# Side-chain choices in a minibinder for the Obg OCT domain

A phenylalanine stands out among the alanines of one helix in the OCT domain of the GTPase Obg from Herpetosiphon aurantiacus. That helix, with nearby strands and loops, formed the site for a 94-residue minibinder. All structures and outcomes here came from a structural model and are plausible predictions, untested by experiment.

Target: FSNIDPNDFWLETEEDGVLRVHGEKIERLVSMTNFAQSESLERLQRVLEAMGVSAALFAAGVRHGDPVRIEKAELLWQD

Starting binder: DDEEIEELMREAKSLLKLHKKAYKAVKKNPNLSSARKNLFKAVFNLVKRALKRALKKKSKKLLKKTLKKFKRAYKRFKLIAKALEAEEKAAAAQ

The two are predicted to dock like this:
């Protein structure tokens, strides 16, 4: 839909049981994140928290150490 | 065994109803912002799709795994909804 809020996100369970996060802003942010730099990863984490993605993943039943996919990245969830 | 699968399917249907009821309460809650409600919409849609998939496949392994995960999710859903409501009420009182 052309009028979807770019801050909207949604969740999907992939066939192997791993959660994927979708959303225009989140996917763009992940694509621009340098995962080799701790400052970039910390910034990503803060944005995910501010958007409510972290709370949504927790509410979806994600546990410490579970993989989560966003764009081309696979992140290990930390409580 | 067919009887165990039927029991698991009844549990999955009951859990889906619990999640739906919890989400409806969030939707009607005037103390939660639209942004916060969208968080719970995303969780409910995920849970609904996953439970319906498990019910369709009628797999004992998938039903057990899905039930365990989304029973945990149900408890967390209510916890987060209550916490965010309290947070917004505190902010509004300032």
């Amino acid at each position: 839909f052309s009028n979807i809020d770019p801050n909207d996100f949604w969740l999907e369970t992939e066939e192997d049981g791993v959660l994927r996060v979708h959303g225009e802003k989140i996917e763009r942010l992940v694509s621009m994140t340098n995962f080799a730099q701790s400052e970039s990863l910390e910034r990503l984490q803060r944005v995910l928290e501010a958007m409510g993605v972290s709370a949504a993943l927790f509410a979806a039943g994600v546990r410490h150490g579970d993989p989560v996919r966003i764009e081309k990245a696979e992140l290990l969830w930390q409580d | 065994d067919d009887e165990e699968i039927e029991e698991l399917m009844r549990e999955a249907k009951s859990l889906l109803k619990l999640h739906k009821k919890a989400y409806k309460a969030v939707k009607k809650n005037p103390n939660l912002s639209s942004a916060r409600k969208n968080l719970f919409k995303a969780v409910f849609n995920l849970v609904k799709r996953a439970l319906k998939r498990a019910l369709k496949k009628k797999s004992k392994k998938l039903l057990k795994k899905t039930l365990k995960k989304f029973k945990r999710a149900y408890k967390r859903f209510k916890l987060i909804a209550k916490a965010l409501e309290a947070e917004e009420k505190a902010a509004a009182a300032q």

Initially, the binder's third helix met that phenylalanine, Phe58, through Arg76 and Ile80, while its second helix lay across the target's alanines and the strand around Leu11.

## 1. Ala42→Val + Leu46→Thr

This pair scored above the starting design and was kept. On the binder's second helix, Val42 lay against target Leu11, whereas alanine had met Phe9. Thr46 retained Leu11 but gave up Glu12, Thr13 and Leu19. Valine's added nonpolar bulk, or a new hydrogen bond from binder Lys65 to the target's Asp16 backbone, may have outweighed that loss.

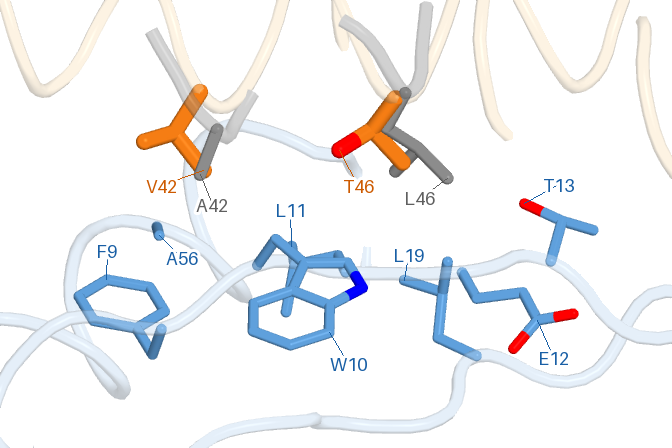
Leu46→Thr and Ala42→Val near target Phe9, Leu11 and Leu19, with old side chains gray, new ones orange and target residues blue. Throughout, dashed lines are the polar contacts of just the one model drawn; the text follows the consensus of the predictions, so the two can differ.

## 2. Val43→Leu + Arg49→Phe + Arg72→Leu

Predicted binding was far weaker than for the running best, and the binder could not be placed reliably. Its Val43 had touched target Ala59, while Arg49 and Arg72 had hydrogen-bonded to the backbone of Leu11 and Gly61, respectively. Hydrocarbon side chains cannot replace such bonds, which may have contributed.

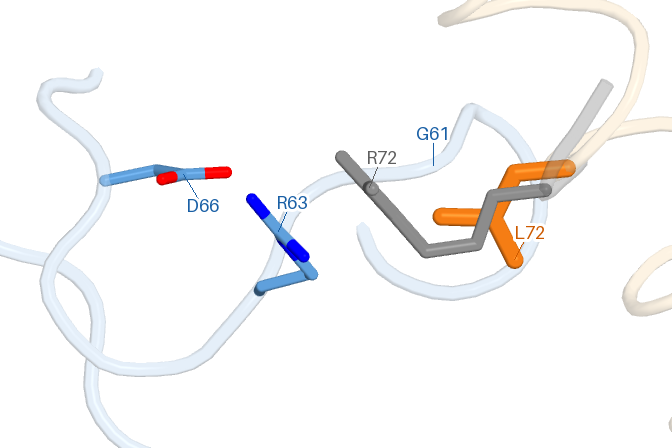
Arg72→Leu beside target Gly61, Arg63 and Asp66.

## 3. Arg53→Tyr + Lys68→Ile + Arg76→Ile

The design scored far below the running best, with an uncertain binding geometry. Binder Arg53 had formed a salt bridge with target Glu12, and Arg76 had bonded to the backbone of Phe58 and Val62. Losing these probably outweighed any relief from removing binder Lys68's positive charge near target Arg63.

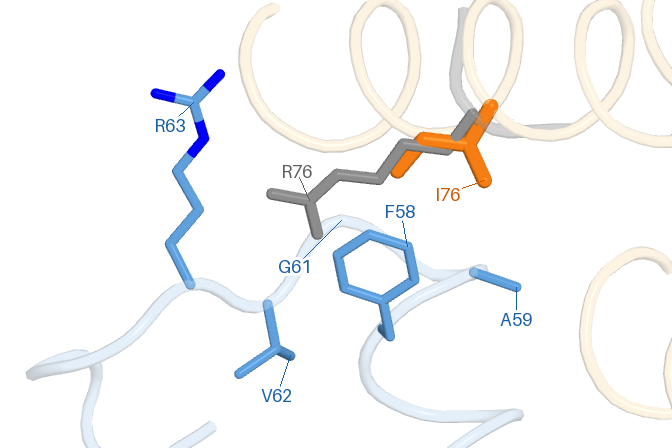
Arg76→Ile with target Phe58, Gly61 and Val62.

## 4. Thr46→Ile + Arg53→Asn + Arg72→Asn

These edits were expected to hurt greatly, and no dependable complex emerged. Binder Thr46 had rested against target Leu11, while the arginines had reached the backbone of Thr13 and Gly61. Asparagine also donates hydrogen bonds, but may have been too short here.

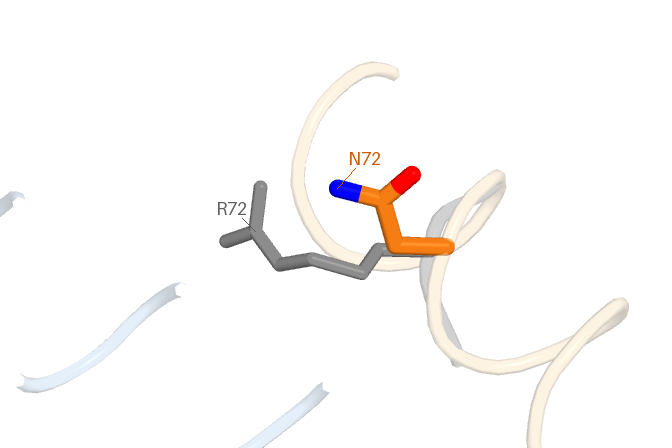
Arg72→Asn, with the old binder overlaid on the new pose and no target residue near enough to draw.

## 5. Val43→Trp + Ala50→Asp

The predicted effect was strongly negative, leaving the binder's placement in doubt. Both small second-helix residues had fitted against the target, Val43 at Ala59 and Ala50 at Thr13. A bulky indole and a partly buried charge could each have spoiled that fit.

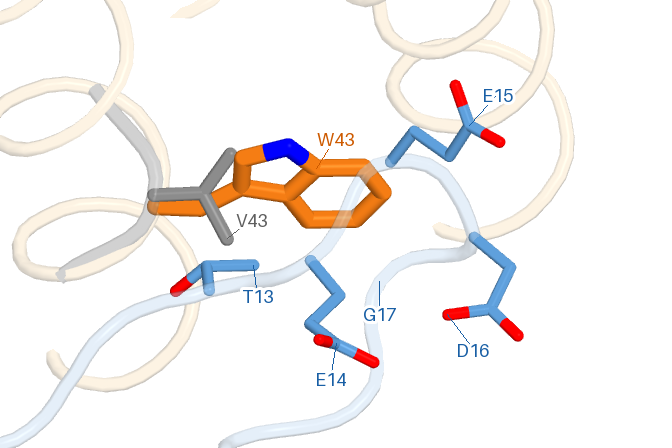
Val43→Trp near target Thr13 through Gly17, with the old binder overlaid on the new pose.

## 6. Lys65→Arg + Arg76→Asn

Predicted affinity was much higher, making this the running best. On the third helix, Arg65 kept lysine's bond to the target's Asp16 backbone, lay against that residue and added a backbone bond to Glu15. Arginine's branched tip plausibly suits a loop offering several acceptors.

Binder Asn76 kept the backbone bond to target Phe58, lost the one to Val62 and exchanged contact with Gly61 for Ala59. Neither edit was tested alone, so the credit could not be divided.

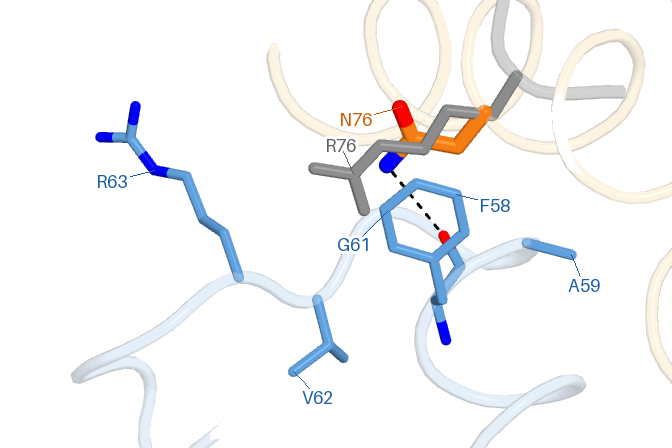
Arg76→Asn alongside target Phe58, Ala59 and Val62.

## 7. Lys69→Phe + Ile80→Leu

Together these gave stronger predicted binding, and both were carried forward. Binder Lys69 had bonded to the backbone of target Gly17; phenylalanine instead nestled against Leu19, Gly61 and Val62, probably burying more nonpolar surface. Farther along the third helix, Leu80 stayed on target Phe58 and traded Ala59 for Ala55.

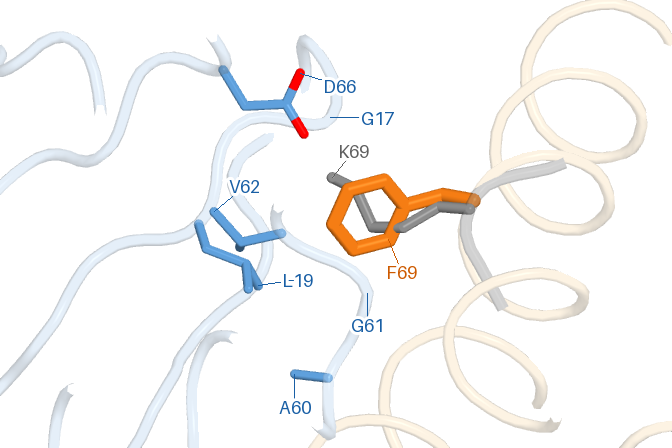
Lys69→Phe among target Gly17, Leu19, Gly61 and Val62.

## 8. Phe69→Tyr + Arg72→Gln + Ala73→Tyr

This combination scored far below the running best and yielded no trustworthy arrangement. It added a hydroxyl to the ring that had met target Leu19, removed binder Arg72's salt bridge to target Asp66, and put a large ring where alanine had adjoined target Ala60. Any of these could have been costly.

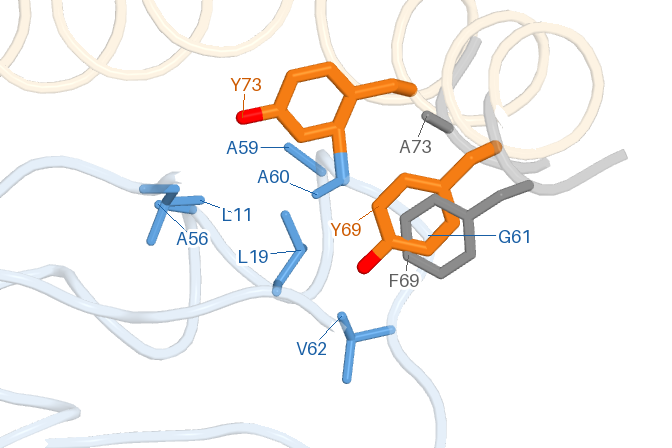
Phe69→Tyr and Ala73→Tyr with target Leu19, Ala60 and Val62.

## 9. Arg53→Lys + Asn76→Gln

Predicted affinity was essentially unchanged, so the running best stood. Binder Lys53 lost arginine's bond to the target's Thr13 backbone and only grazed Glu15. The longer Gln76 still bonded to target Phe58 and added bonds to the Val62 backbone and Arg63. Gains and losses may have cancelled.

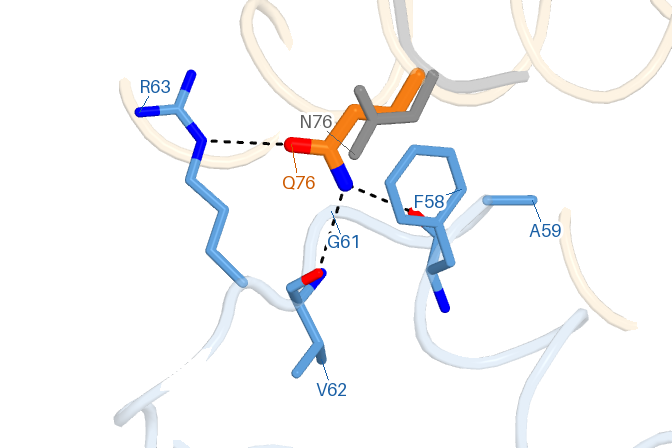
Asn76→Gln next to target Phe58, Val62 and Arg63.

## 10. Arg65→Ser + Leu80→Gln

Here the predicted effect was negative. Binder Ser65 made no lasting contact, giving up the backbone bonds to target Glu15 and Asp16. Gln80 remained against target Ala55 and Phe58 and even bonded to Ala55's backbone. The lost loop contacts seemed the likelier cause, although placing an amide on a nonpolar surface can also cost.

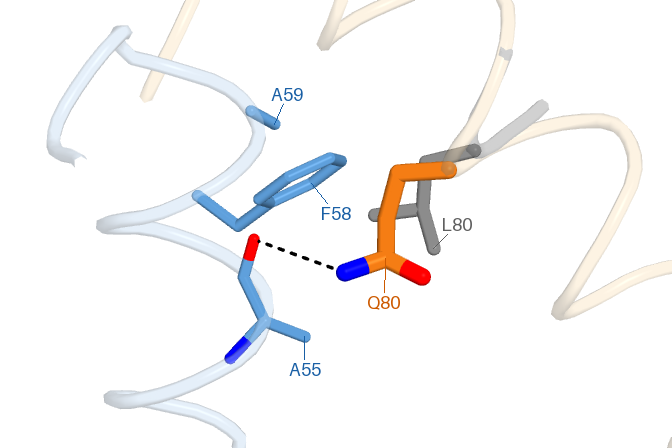
Leu80→Gln by target Ala55, Phe58 and Ala59.

## 11. Thr46→Tyr + Arg65→Leu

The pair was expected to hurt. Binder Tyr46 spread from target Leu11 onto Glu12, Thr13, Leu19 and Ala60, swapping threonine's Leu11 backbone bond for a bond to Thr13. Leu65, like serine before it, let go of the Glu15–Asp16 loop, and tyrosine's wider coverage apparently did not compensate.

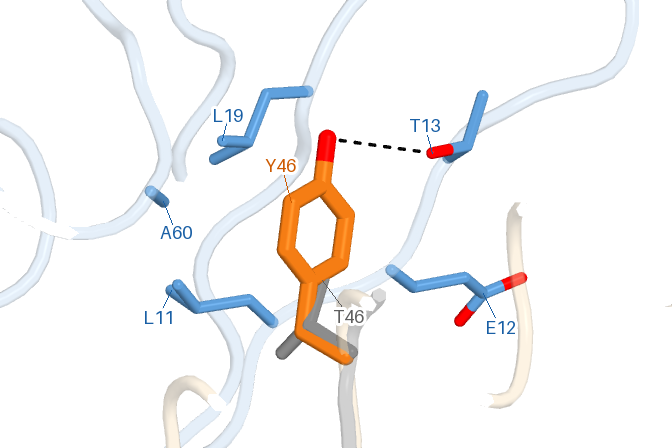
Thr46→Tyr with target Leu11, Thr13, Leu19 and Ala60.

## 12. Leu39→Trp + Asn76→Trp

Predicted binding became far weaker. Binder Trp39 kept target Ala55 and Ala56 and extended to the N-terminus, while Trp76 stayed against Phe58 without asparagine's backbone bond. The binder shifted, and its Val43 lost target Ala56 and Ala60, suggesting that the large rings disturbed a close fit.

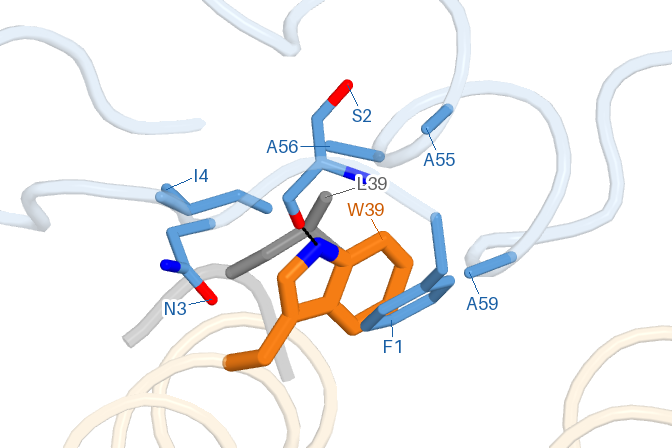
Leu39→Trp near target Phe1 through Ile4, Ala55 and Ala56.

## 13. Phe70→Gln + Arg72→Thr

This design scored below the running best. Binder Phe70 had only brushed the target, and glutamine made no persistent contact. Thr72 still touched target Gly61 but lost the backbone bond there and the Asp66 salt bridge. That seemed the simplest explanation, though binder Phe69 also slipped off target Gly61 and Val62.

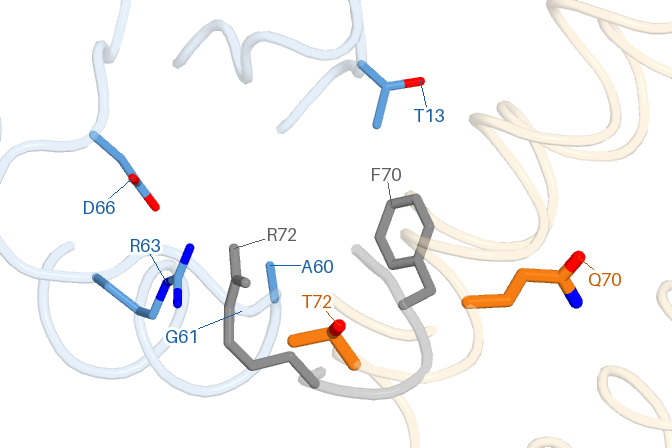
Arg72→Thr and Phe70→Gln with target Thr13, Gly61, Arg63 and Asp66.

## 14. Phe70→Ile + Asn76→His

Predicted affinity was slightly lower. Binder His76 preserved the bond to the target's Phe58 backbone and added contact with Gly61, while Ile70 lacked a stable target partner. Binder Phe69 again lost target Gly61 and Val62, hinting that Phe70 helped position its neighbour.

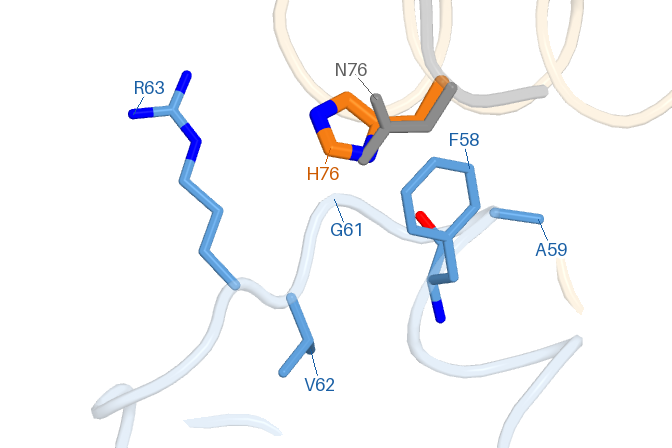
Asn76→His beside target Phe58, Ala59 and Gly61.

## 15. Val43→Gln + Asn76→Trp + Phe77→Val

These edits had a large negative predicted effect. Binder Val43 had covered target Ala56, Ala59 and Ala60, but polar glutamine kept only Ala59. Trp76 again lacked the bond to target Phe58, and Val77 lost phenylalanine's faint touch on Ala59. Binder Thr46 and Arg65 also lost hydrogen bonding, so the disruption apparently spread.

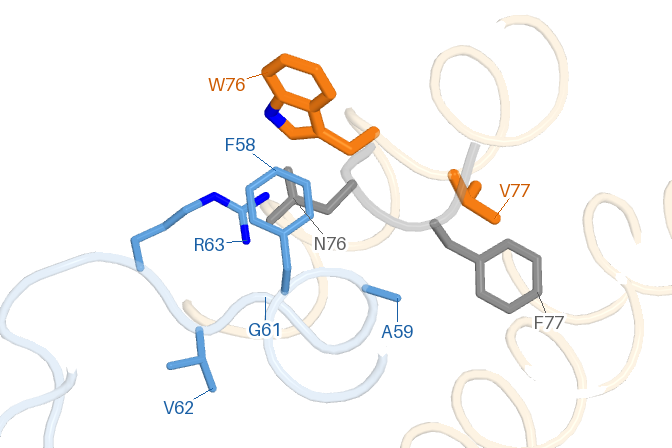
Asn76→Trp and Phe77→Val near target Phe58 and Ala59.

## 16. Ser14→Lys + Leu39→Ile + Thr46→Leu

This set was expected to help and became the running best. Binder position 14, on the first helix, had no consistent target contact before or after. Ile39 added target Gly52 to Ala55 and Ala56. Leu46, the starting residue, gave up threonine's backbone bond but covered target Leu11, Glu12 and Leu19. Broader packing may explain the gain, and the first design may have improved despite its threonine.

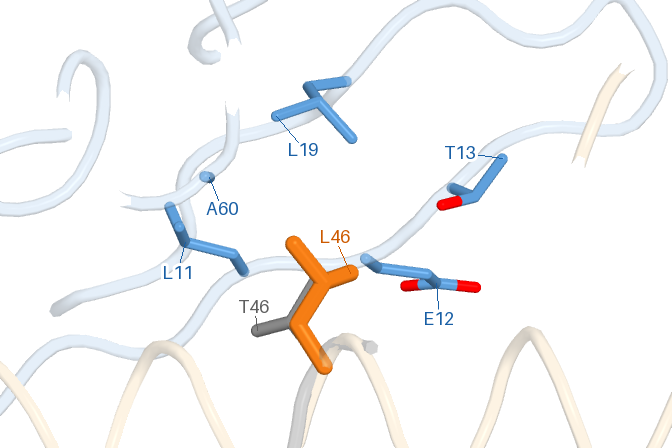
Thr46→Leu with target Leu11, Glu12 and Leu19.

## What the predictions favor

Design 16 was the overall best and scored far above the start, with a confidently modelled interface. It carried Ser14→Lys + Leu39→Ile + Ala42→Val + Lys65→Arg + Lys69→Phe + Arg76→Asn + Ile80→Leu.

Final binder: DDEEIEELMREAKKLLKLHKKAYKAVKKNPNLSSARKNIFKVVFNLVKRALKRALKKKSKKLLKRTLKFFKRAYKNFKLLAKALEAEEKAAAAQ

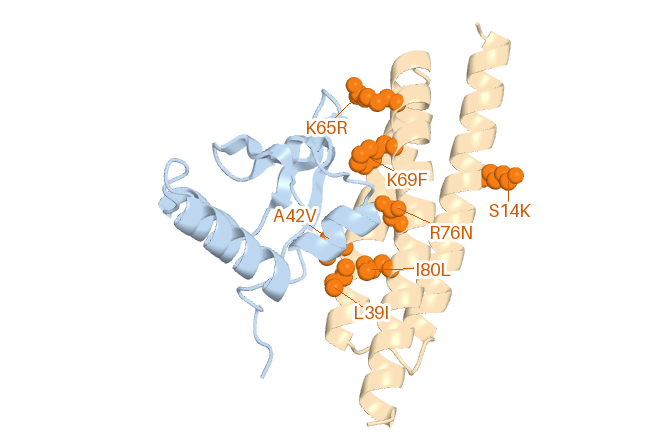
The final complex, with the target pale blue, the binder pale orange and side chains differing from the start as orange spheres.

Because edits always came in groups, single-position preferences remain inferences. The predictions favored an aliphatic face: binder Ile39, Val43, Ala73 and Leu80 against the target's alanine-rich helix, and Val42 and Leu46 against its Leu11 strand. An aromatic Phe69 completed this surface at target Leu19.

They also favored hydrogen-bond donors facing the target's backbone: binder Arg49, Arg53, Arg65 and Arg72 reached Leu11, Thr13, Glu15 and Gly61, respectively, with Arg72 also pairing with Asp66. At binder position 76, asparagine suited the target's Phe58 backbone, and glutamine or histidine appeared in designs close to it.

The modelled outcomes argued against large rings at binder positions 39, 43 and 73, tryptophan at 76, replacing Phe70, and giving up the arginines at 65 or 72.